Interviewer: The target is a DUF4304 domain-containing protein from Bacteroidota, with this sequence: MNSKEFKQVFGEIAKKNGFLQAFGGWFKDSPECIAILELQKSKYGDYYQLNIKIFMQKSFGRTYLPTKELIKSPMGDVNGGVPQSFKEVFDFDRVLNDEYRIEKLNELFIDHIIPFTTRTSTKIGIKELESRGEIFLPPAVKQELEKLLS

The starting design is a 93-residue minibinder: GKLDDLEIKIVDISDSEKYAVLLLLVDRGDGDKDYVAKVDDKESKPIIFYYFTKQGIYRHNEFSEKSAKIELSDVEDKLSKKSLKIVKDFLAQ

Here is the predicted structure of the unmutated complex.
């Protein structure tokens, strides 16, 4: 499959896993957070980079809606991506068997995207991940999280 | 709180043979601000975030378990002259 066909397949798997499509990206809304998936085309080859962007509701005095501005934001409060072992799934400069690519993409959702977006769907979950060193919170975001939890 | 636009602005875009970089201004209240360089690195292929803050400079990529506190010299070769001047002026305050 080519990169255009992959984007369609990615969207079908995202939808199966509870994400809604908007403005060329995908989102999953929850009471405390909104998670965004964005496929960023590299300038250096025919491959995508997955941006996982988490915004905490009420952080910095905002209510976050799945607008074009939010979906296309260059970063979130929390930022995640694709583990190194899954990078080939997003690469179209190399030949990869289509069934294998789809299988690995489903594995990526089950083993990484869903767990990450579930654990970051609450402020407590974000705090726990940061305390274990599993995510990075910039100082301003860490301070805002503590304020929201107090 | 008031519903507003995101306080994240692209202040420089630079592309080289090795790096494509967005320099972001993040202004999330009270006049305090941070800069973030979002880097597409041709060789490594992950997105790398460099956070320029009053508390220091931090590097983070993907599902890295740890941020690394770094020095400006560790990232300056990835920045355009414009971006480097902006970051240096900010850090000197």
């Amino acid at each position: 499959m080519n990169s255009k066909e992959f984007k369609q397949v990615f969207g079908e798997i995202a939808k199966k896993n509870g994400f809604l499509q908007a403005f060329g990206g995908w989102f999953k809304d929850s009471p405390e957070c909104i998670a965004i998936l964005e496929l960023q085309k590299s300038k250096y080859g025919d491959y995508y980079q997955l941006n996982i962007k988490i915004f905490m509701q009420k952080s910095f005095g905002r209510t976050y809606l799945p607008t074009k501005e939010l979906i296309k934001s260059p970063m979130g409060d929390v930022n995640g991506g694709v583990p190194q072992s899954f990078k080939e799934v997003f690469d179209f400069d190399r030949v990869l068997n289509d069934e294998y690519r789809i299988e690995k993409l489903n594995e990526l959702f089950i083993d990484h995207i869903i767990p990450f977006t579930t654990r970051t769907s609450t402020k407590i979950g974000i705090k726990e991940l940061e305390s274990r060193g599993e995510i990075f919170l910039p100082p301003a975001v860490k301070q805002e999280l503590e304020k929201l939890l107090s | 709180g008031k519903l507003d636009d995101l306080e994240i602005k692209i202040v420089d875009i630079s592309d080289s043979e090795k790096y494509a970089v967005l320099l972001l201004l993040v202004d999330r209240g009270d006049g305090d601000k941070d800069y973030v360089a979002k880097v597409d690195d041709k060789e490594s292929k992950p997105i790398i975030f460099y956070y320029f803050t009053k508390q220091g400079i931090y590097r983070h990529n993907e599902f890295s378990e740890k941020s690394a506190k770094i020095e400006l010299s560790d990232v300056e070769d990835k920045l355009s002259k414009k971006s480097l001047k902006i970051v240096k002026d900010f850090l000197a305050q």

Where do they meet?

Designer: The binder's strands lie across target residues Y44, Q49, P74, M75, N79 and F136, while its N-terminal loop reaches target R62. All structures and outcomes here come from computation, not laboratory measurement.

Interviewer: What happens with R28F and T53N, in the binder's second and fourth strands?

Designer: The pair is predicted to be severely damaging. Binder R28 originally rests against target F60 and forms a salt bridge with target D77, while binder T53 only grazes target P139. The changed binder cannot be placed reliably. Losing the arginine may be the cause, but the changes aren't separated. The start remains the running best.

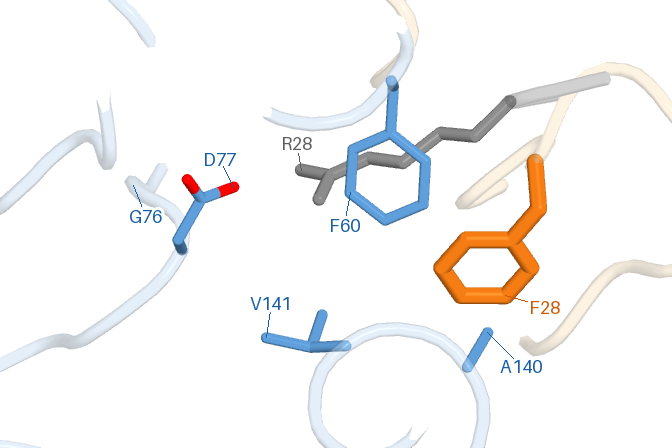
R28F is shown with the old side chain gray, the new one orange, and target F60, D77 and A140 blue. Only one of the repeated predictions is pictured each time, with dashes for its possible hydrogen bonds; only those that persist from model to model count as bonds in the text.

Interviewer: And D32R with P46D, in the third and fourth strands?

Designer: This design is predicted to bind more tightly and becomes the running best. Neither old residue engages the target much. Now binder R32 lies against target F60 and pairs with target E144, and binder D46 forms a salt bridge with target K87. Complementary charges plausibly help, though neither change can take the credit alone.

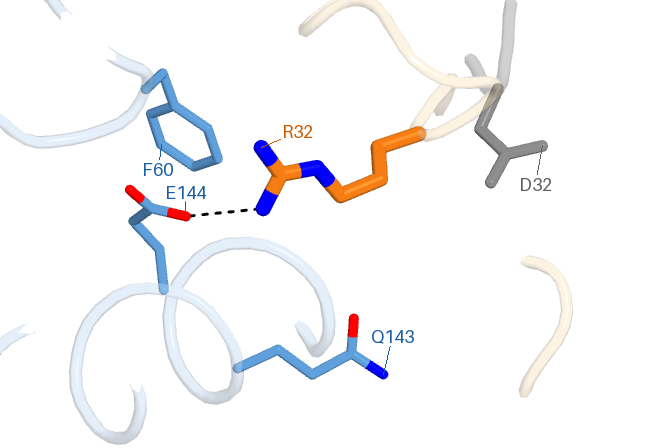
D32R is shown with target F60, Q143 and E144.

Interviewer: With those carried forward, what does V26W do in the second strand?

Designer: Predicted affinity hardly moves, so valine stays. It only brushes target M75, whereas tryptophan reaches target F60, M75, P138 and V141. However, binder R28 and K45 lose salt bridges to target D77 and D93, which may offset the added nonpolar contact.

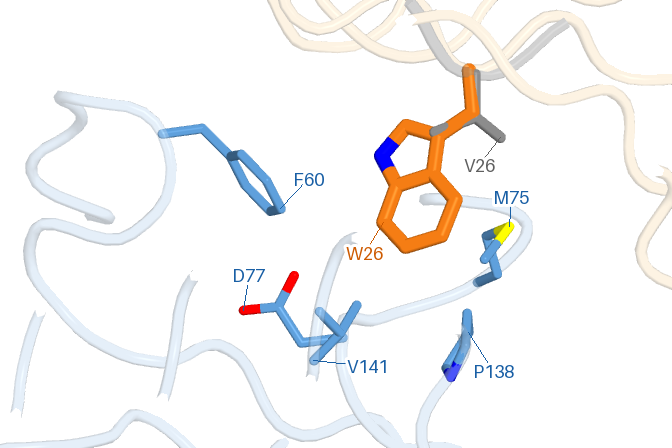
V26W is shown with target F60, M75, P138 and V141.

Interviewer: How about F63V, in a binder loop?

Designer: It is predicted to be tolerated, without displacing the running best. Phenylalanine touches target V82, P83 and K87. Valine sits against target G80, P83 and F116 and makes a backbone hydrogen bond with target G81. The loop seems to have two comparable ways to settle.

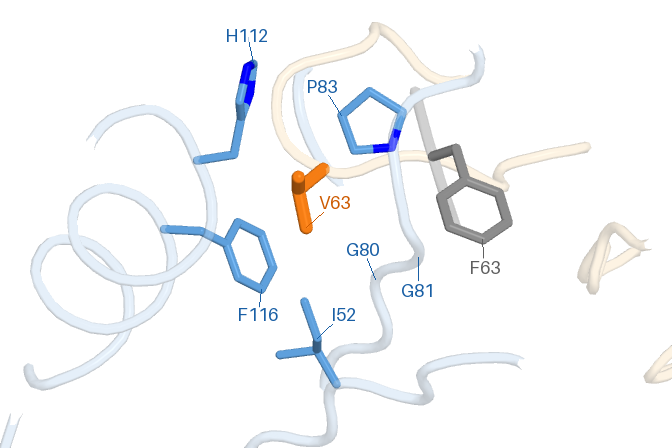
F63V is shown near target G80, G81, P83 and F116, with the old binder laid onto the new pose.

Interviewer: What about K38L, in the third strand?

Designer: It is expected neither to help nor to hurt, and lysine stays. Leucine keeps the contact with target P74 but cannot make lysine's hydrogen bonds to that residue's backbone and to target Q40. Binder Y51 also loses its hydrogen bond to target N79. These bonds appear dispensable here.

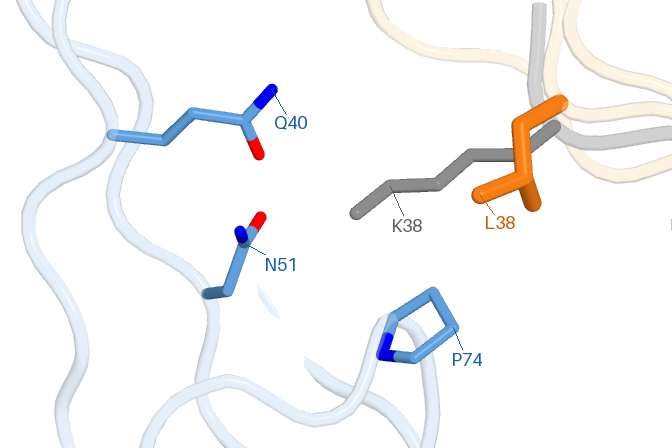
K38L is shown with target Q40, N51 and P74.

Interviewer: And E7W, in the N-terminal loop?

Designer: Predicted binding is about the same, so it isn't kept. Glutamate leans on target R62. Tryptophan does too, adding target F55, M75 and G76 and a hydrogen bond to target Y64. The contacts don't explain why this brings no gain.

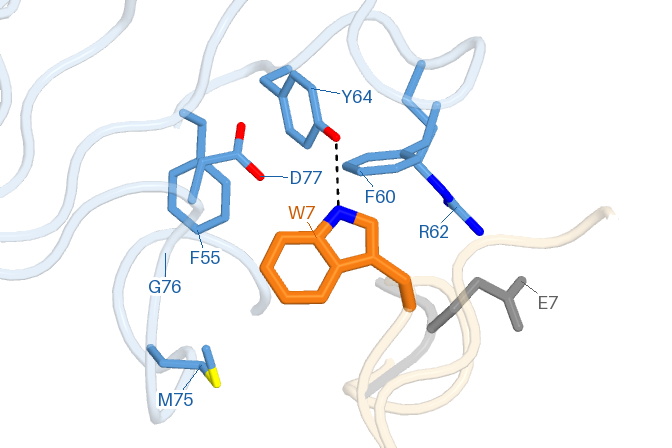
E7W is shown with target F55, R62, Y64, M75 and G76.

Interviewer: What do D4E and D15E do together?

Designer: They are predicted to be tolerated, leaving the running best unchanged. Binder loop position 4 has no lasting target contact with either residue. At position 15, in the first strand, both acids touch and hydrogen-bond to target Y44, so the extra length seems to offer nothing.

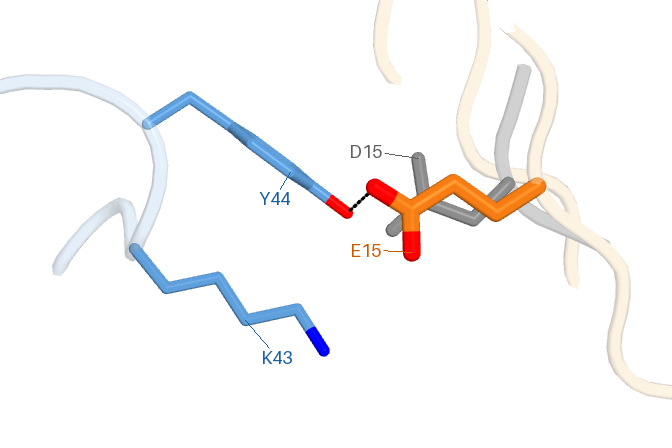
D15E is shown with target K43 and Y44.

Interviewer: And D5E, in the N-terminal loop?

Designer: Predicted affinity holds level, and aspartate stays. Either residue hydrogen-bonds to target R62 through the binder's backbone, which a longer side chain needn't disturb.

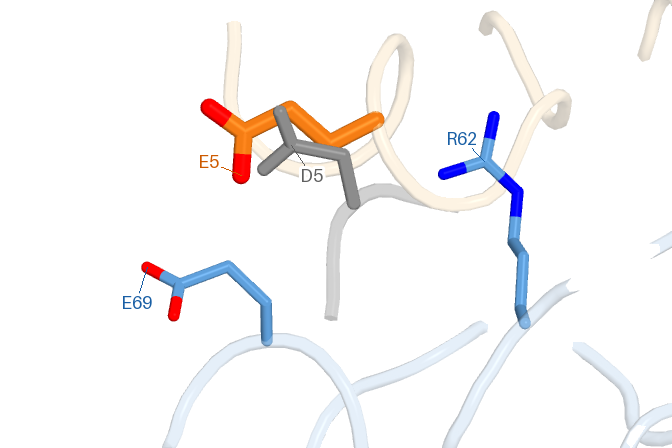
D5E is shown with target R62 and E69.

Interviewer: Next door, what about L6K?

Designer: That is predicted to be neutral and isn't adopted. In the running best, leucine touches target F55, while lysine finds no stable partner. This nonpolar contact apparently contributes little.

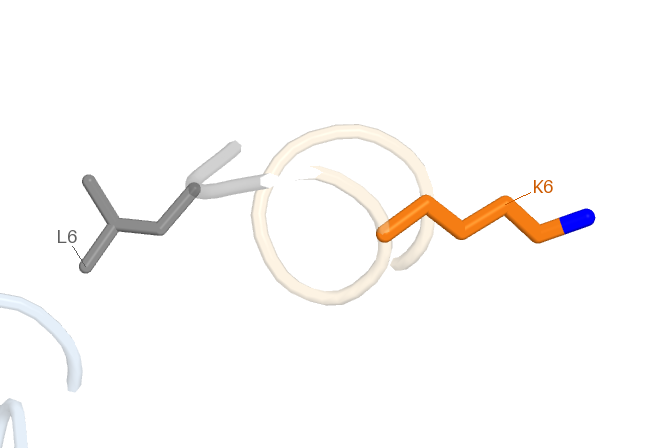
L6K is shown with the old binder laid onto the new pose and no target residue near enough to draw.

Interviewer: What does D15E do alone?

Designer: The design is predicted to bind about as tightly as the running best, which stands. The contacts with target Y44 persist, as in the paired design. Elsewhere, target K87 trades a hydrogen bond with binder S44 for a salt bridge with binder E62.

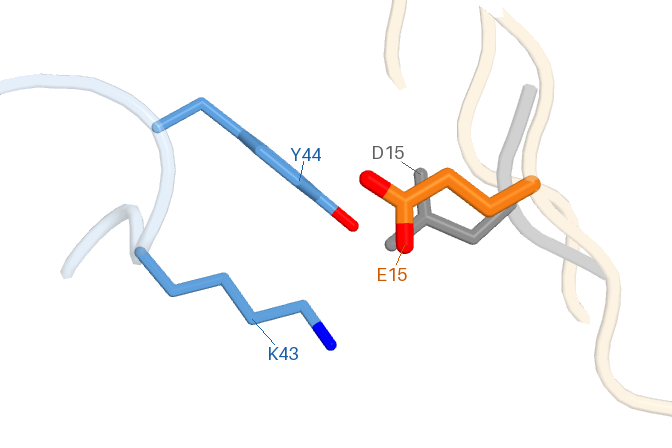
D15E on its own is shown beside target K43 and Y44.

Interviewer: How does D46L fare, in the fourth strand?

Designer: It is predicted to be tolerated but isn't carried forward. The salt bridge to target K87 goes, while leucine touches target Q84 and its backbone hydrogen-bonds to target Q49. So the earlier gain doesn't seem to require that bridge, although the new contacts may be compensating.

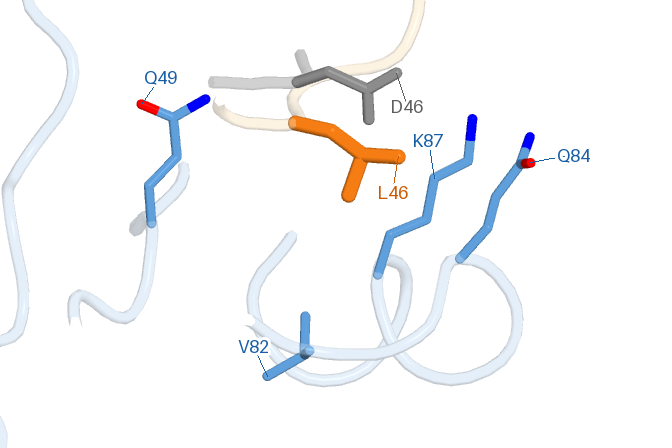
D46L is shown with target Q49, Q84 and K87.

Interviewer: What about E62Q, in the loop after the fifth strand?

Designer: It is predicted to stabilize the complex and joins the running best. Glutamate simply rests against target G81. Glutamine lies against target G80 and hydrogen-bonds to its backbone and to target N51. An amide can donate hydrogen bonds where a carboxylate cannot, which probably suits this uncharged, polar stretch.

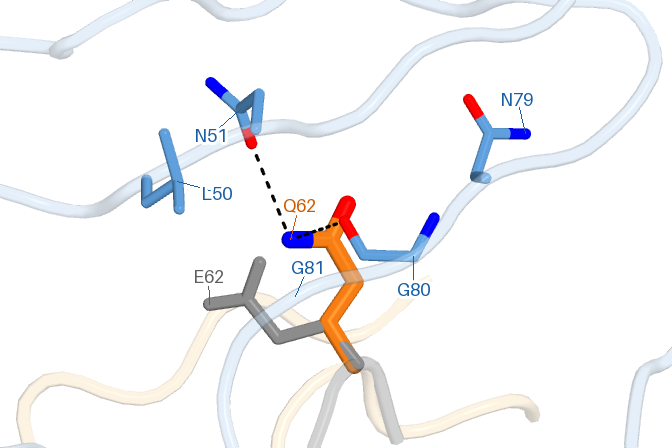
E62Q is shown with target L50, N51, G80 and G81.

Interviewer: On that background, what does E7G do?

Designer: Predicted affinity increases, and the change is kept. Glutamate here forms a salt bridge with target R62, which glycine scarcely reaches. Binder D27 takes over that bridge, while binder L6 gains contact with target Y64 and binder R28 with target A140. Since tryptophan also removed the charge without benefit, albeit on an earlier background, glycine's small size or flexibility may be what allows the rearrangement.

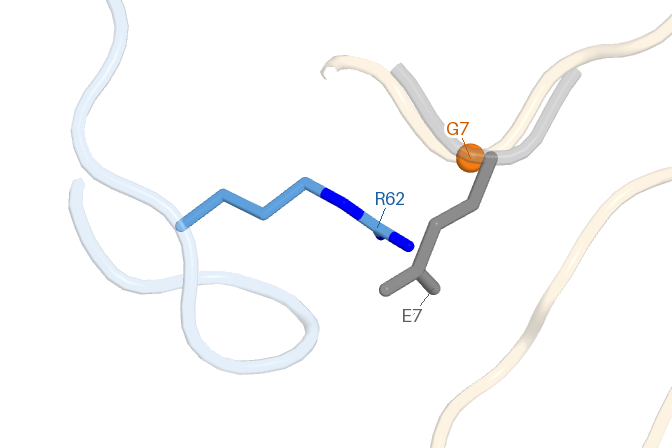
E7G is shown with target R62.

Interviewer: And K2H, near the N-terminus?

Designer: No real shift in affinity is predicted, so lysine stays. It only skims target E69, whereas histidine makes a backbone hydrogen bond to it. Meanwhile binder Q62 loses its bonds to the backbone of target L50 and G80, perhaps cancelling any benefit.

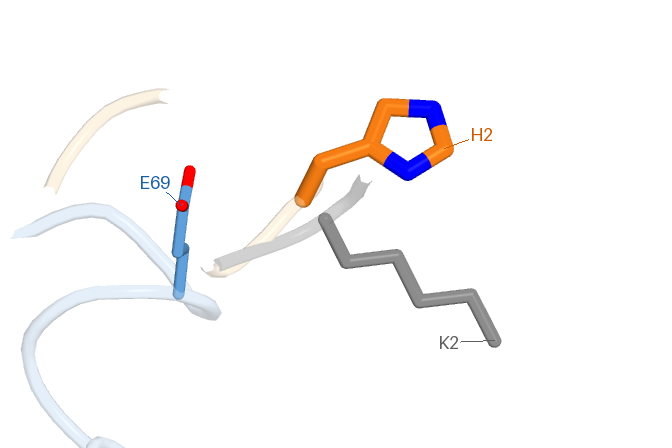
K2H is shown with target E69.

Interviewer: What about V36M with I47Y, in the third and fourth strands?

Designer: This design is predicted to bind more weakly and is set aside. Methionine touches target M75 as valine does. The new tyrosine keeps isoleucine's contact with target Q49 and hydrogen-bonds to target Q40, which loses its bond to binder K38. Binder D27 and R28 also let go of target R62 and A140, respectively. The larger side chains may shift the sheet, but neither can be blamed alone.

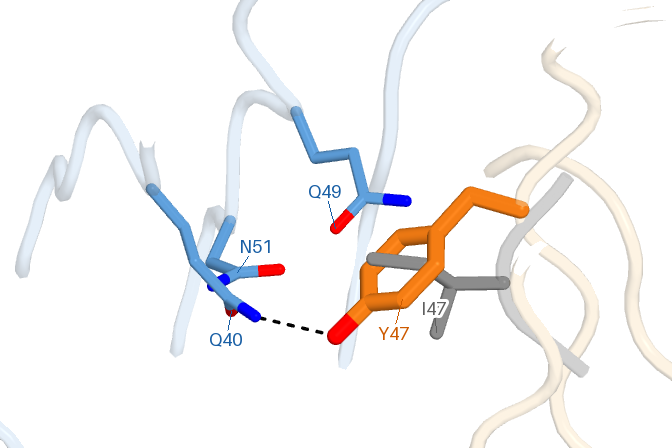
Binder I47Y is shown with target Q40, Q49 and N51.

Interviewer: Which design ranks best overall?

Designer: The one carrying E7G, D32R, P46D and E62Q, which is predicted to bind far more tightly than the start, with a confidently modelled interface: GKLDDLGIKIVDISDSEKYAVLLLLVDRGDGRKDYVAKVDDKESKDIIFYYFTKQGIYRHNQFSEKSAKIELSDVEDKLSKKSLKIVKDFLAQ

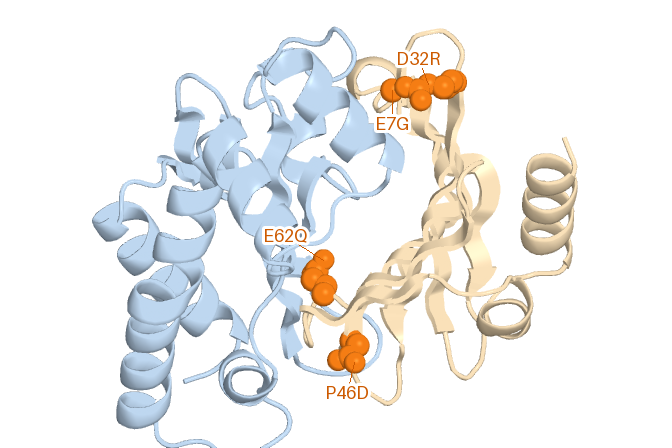
The whole final complex is shown with the target pale blue, the binder pale orange, and side chains that differ from the start as orange spheres.

Interviewer: So what does this target want from a binder?

Designer: The predictions favor a sheet with nonpolar binder residues L24, V36 and F49 around target M75, and aromatic binder residues Y51, Y58 and H60 on target F136. Binder D15 meets target Y44, and binder K45 pairs with target D91. These roles are mostly read from the modelled structure, without a change that isolates them.

Among the changes, the predictions favor an amide at binder position 62 to hydrogen-bond with the target's backbone, and glycine at 7, with binder D27 facing target R62. They also favor arginine at 32 together with aspartate at 46, though leucine serves about as well at 46. They argue against combining R28F with T53N, or enlarging 36 and 47 together to methionine and tyrosine. Tryptophan at 7 or 26 touches more of the target with no predicted gain, so judge each change by what happens across the whole interface.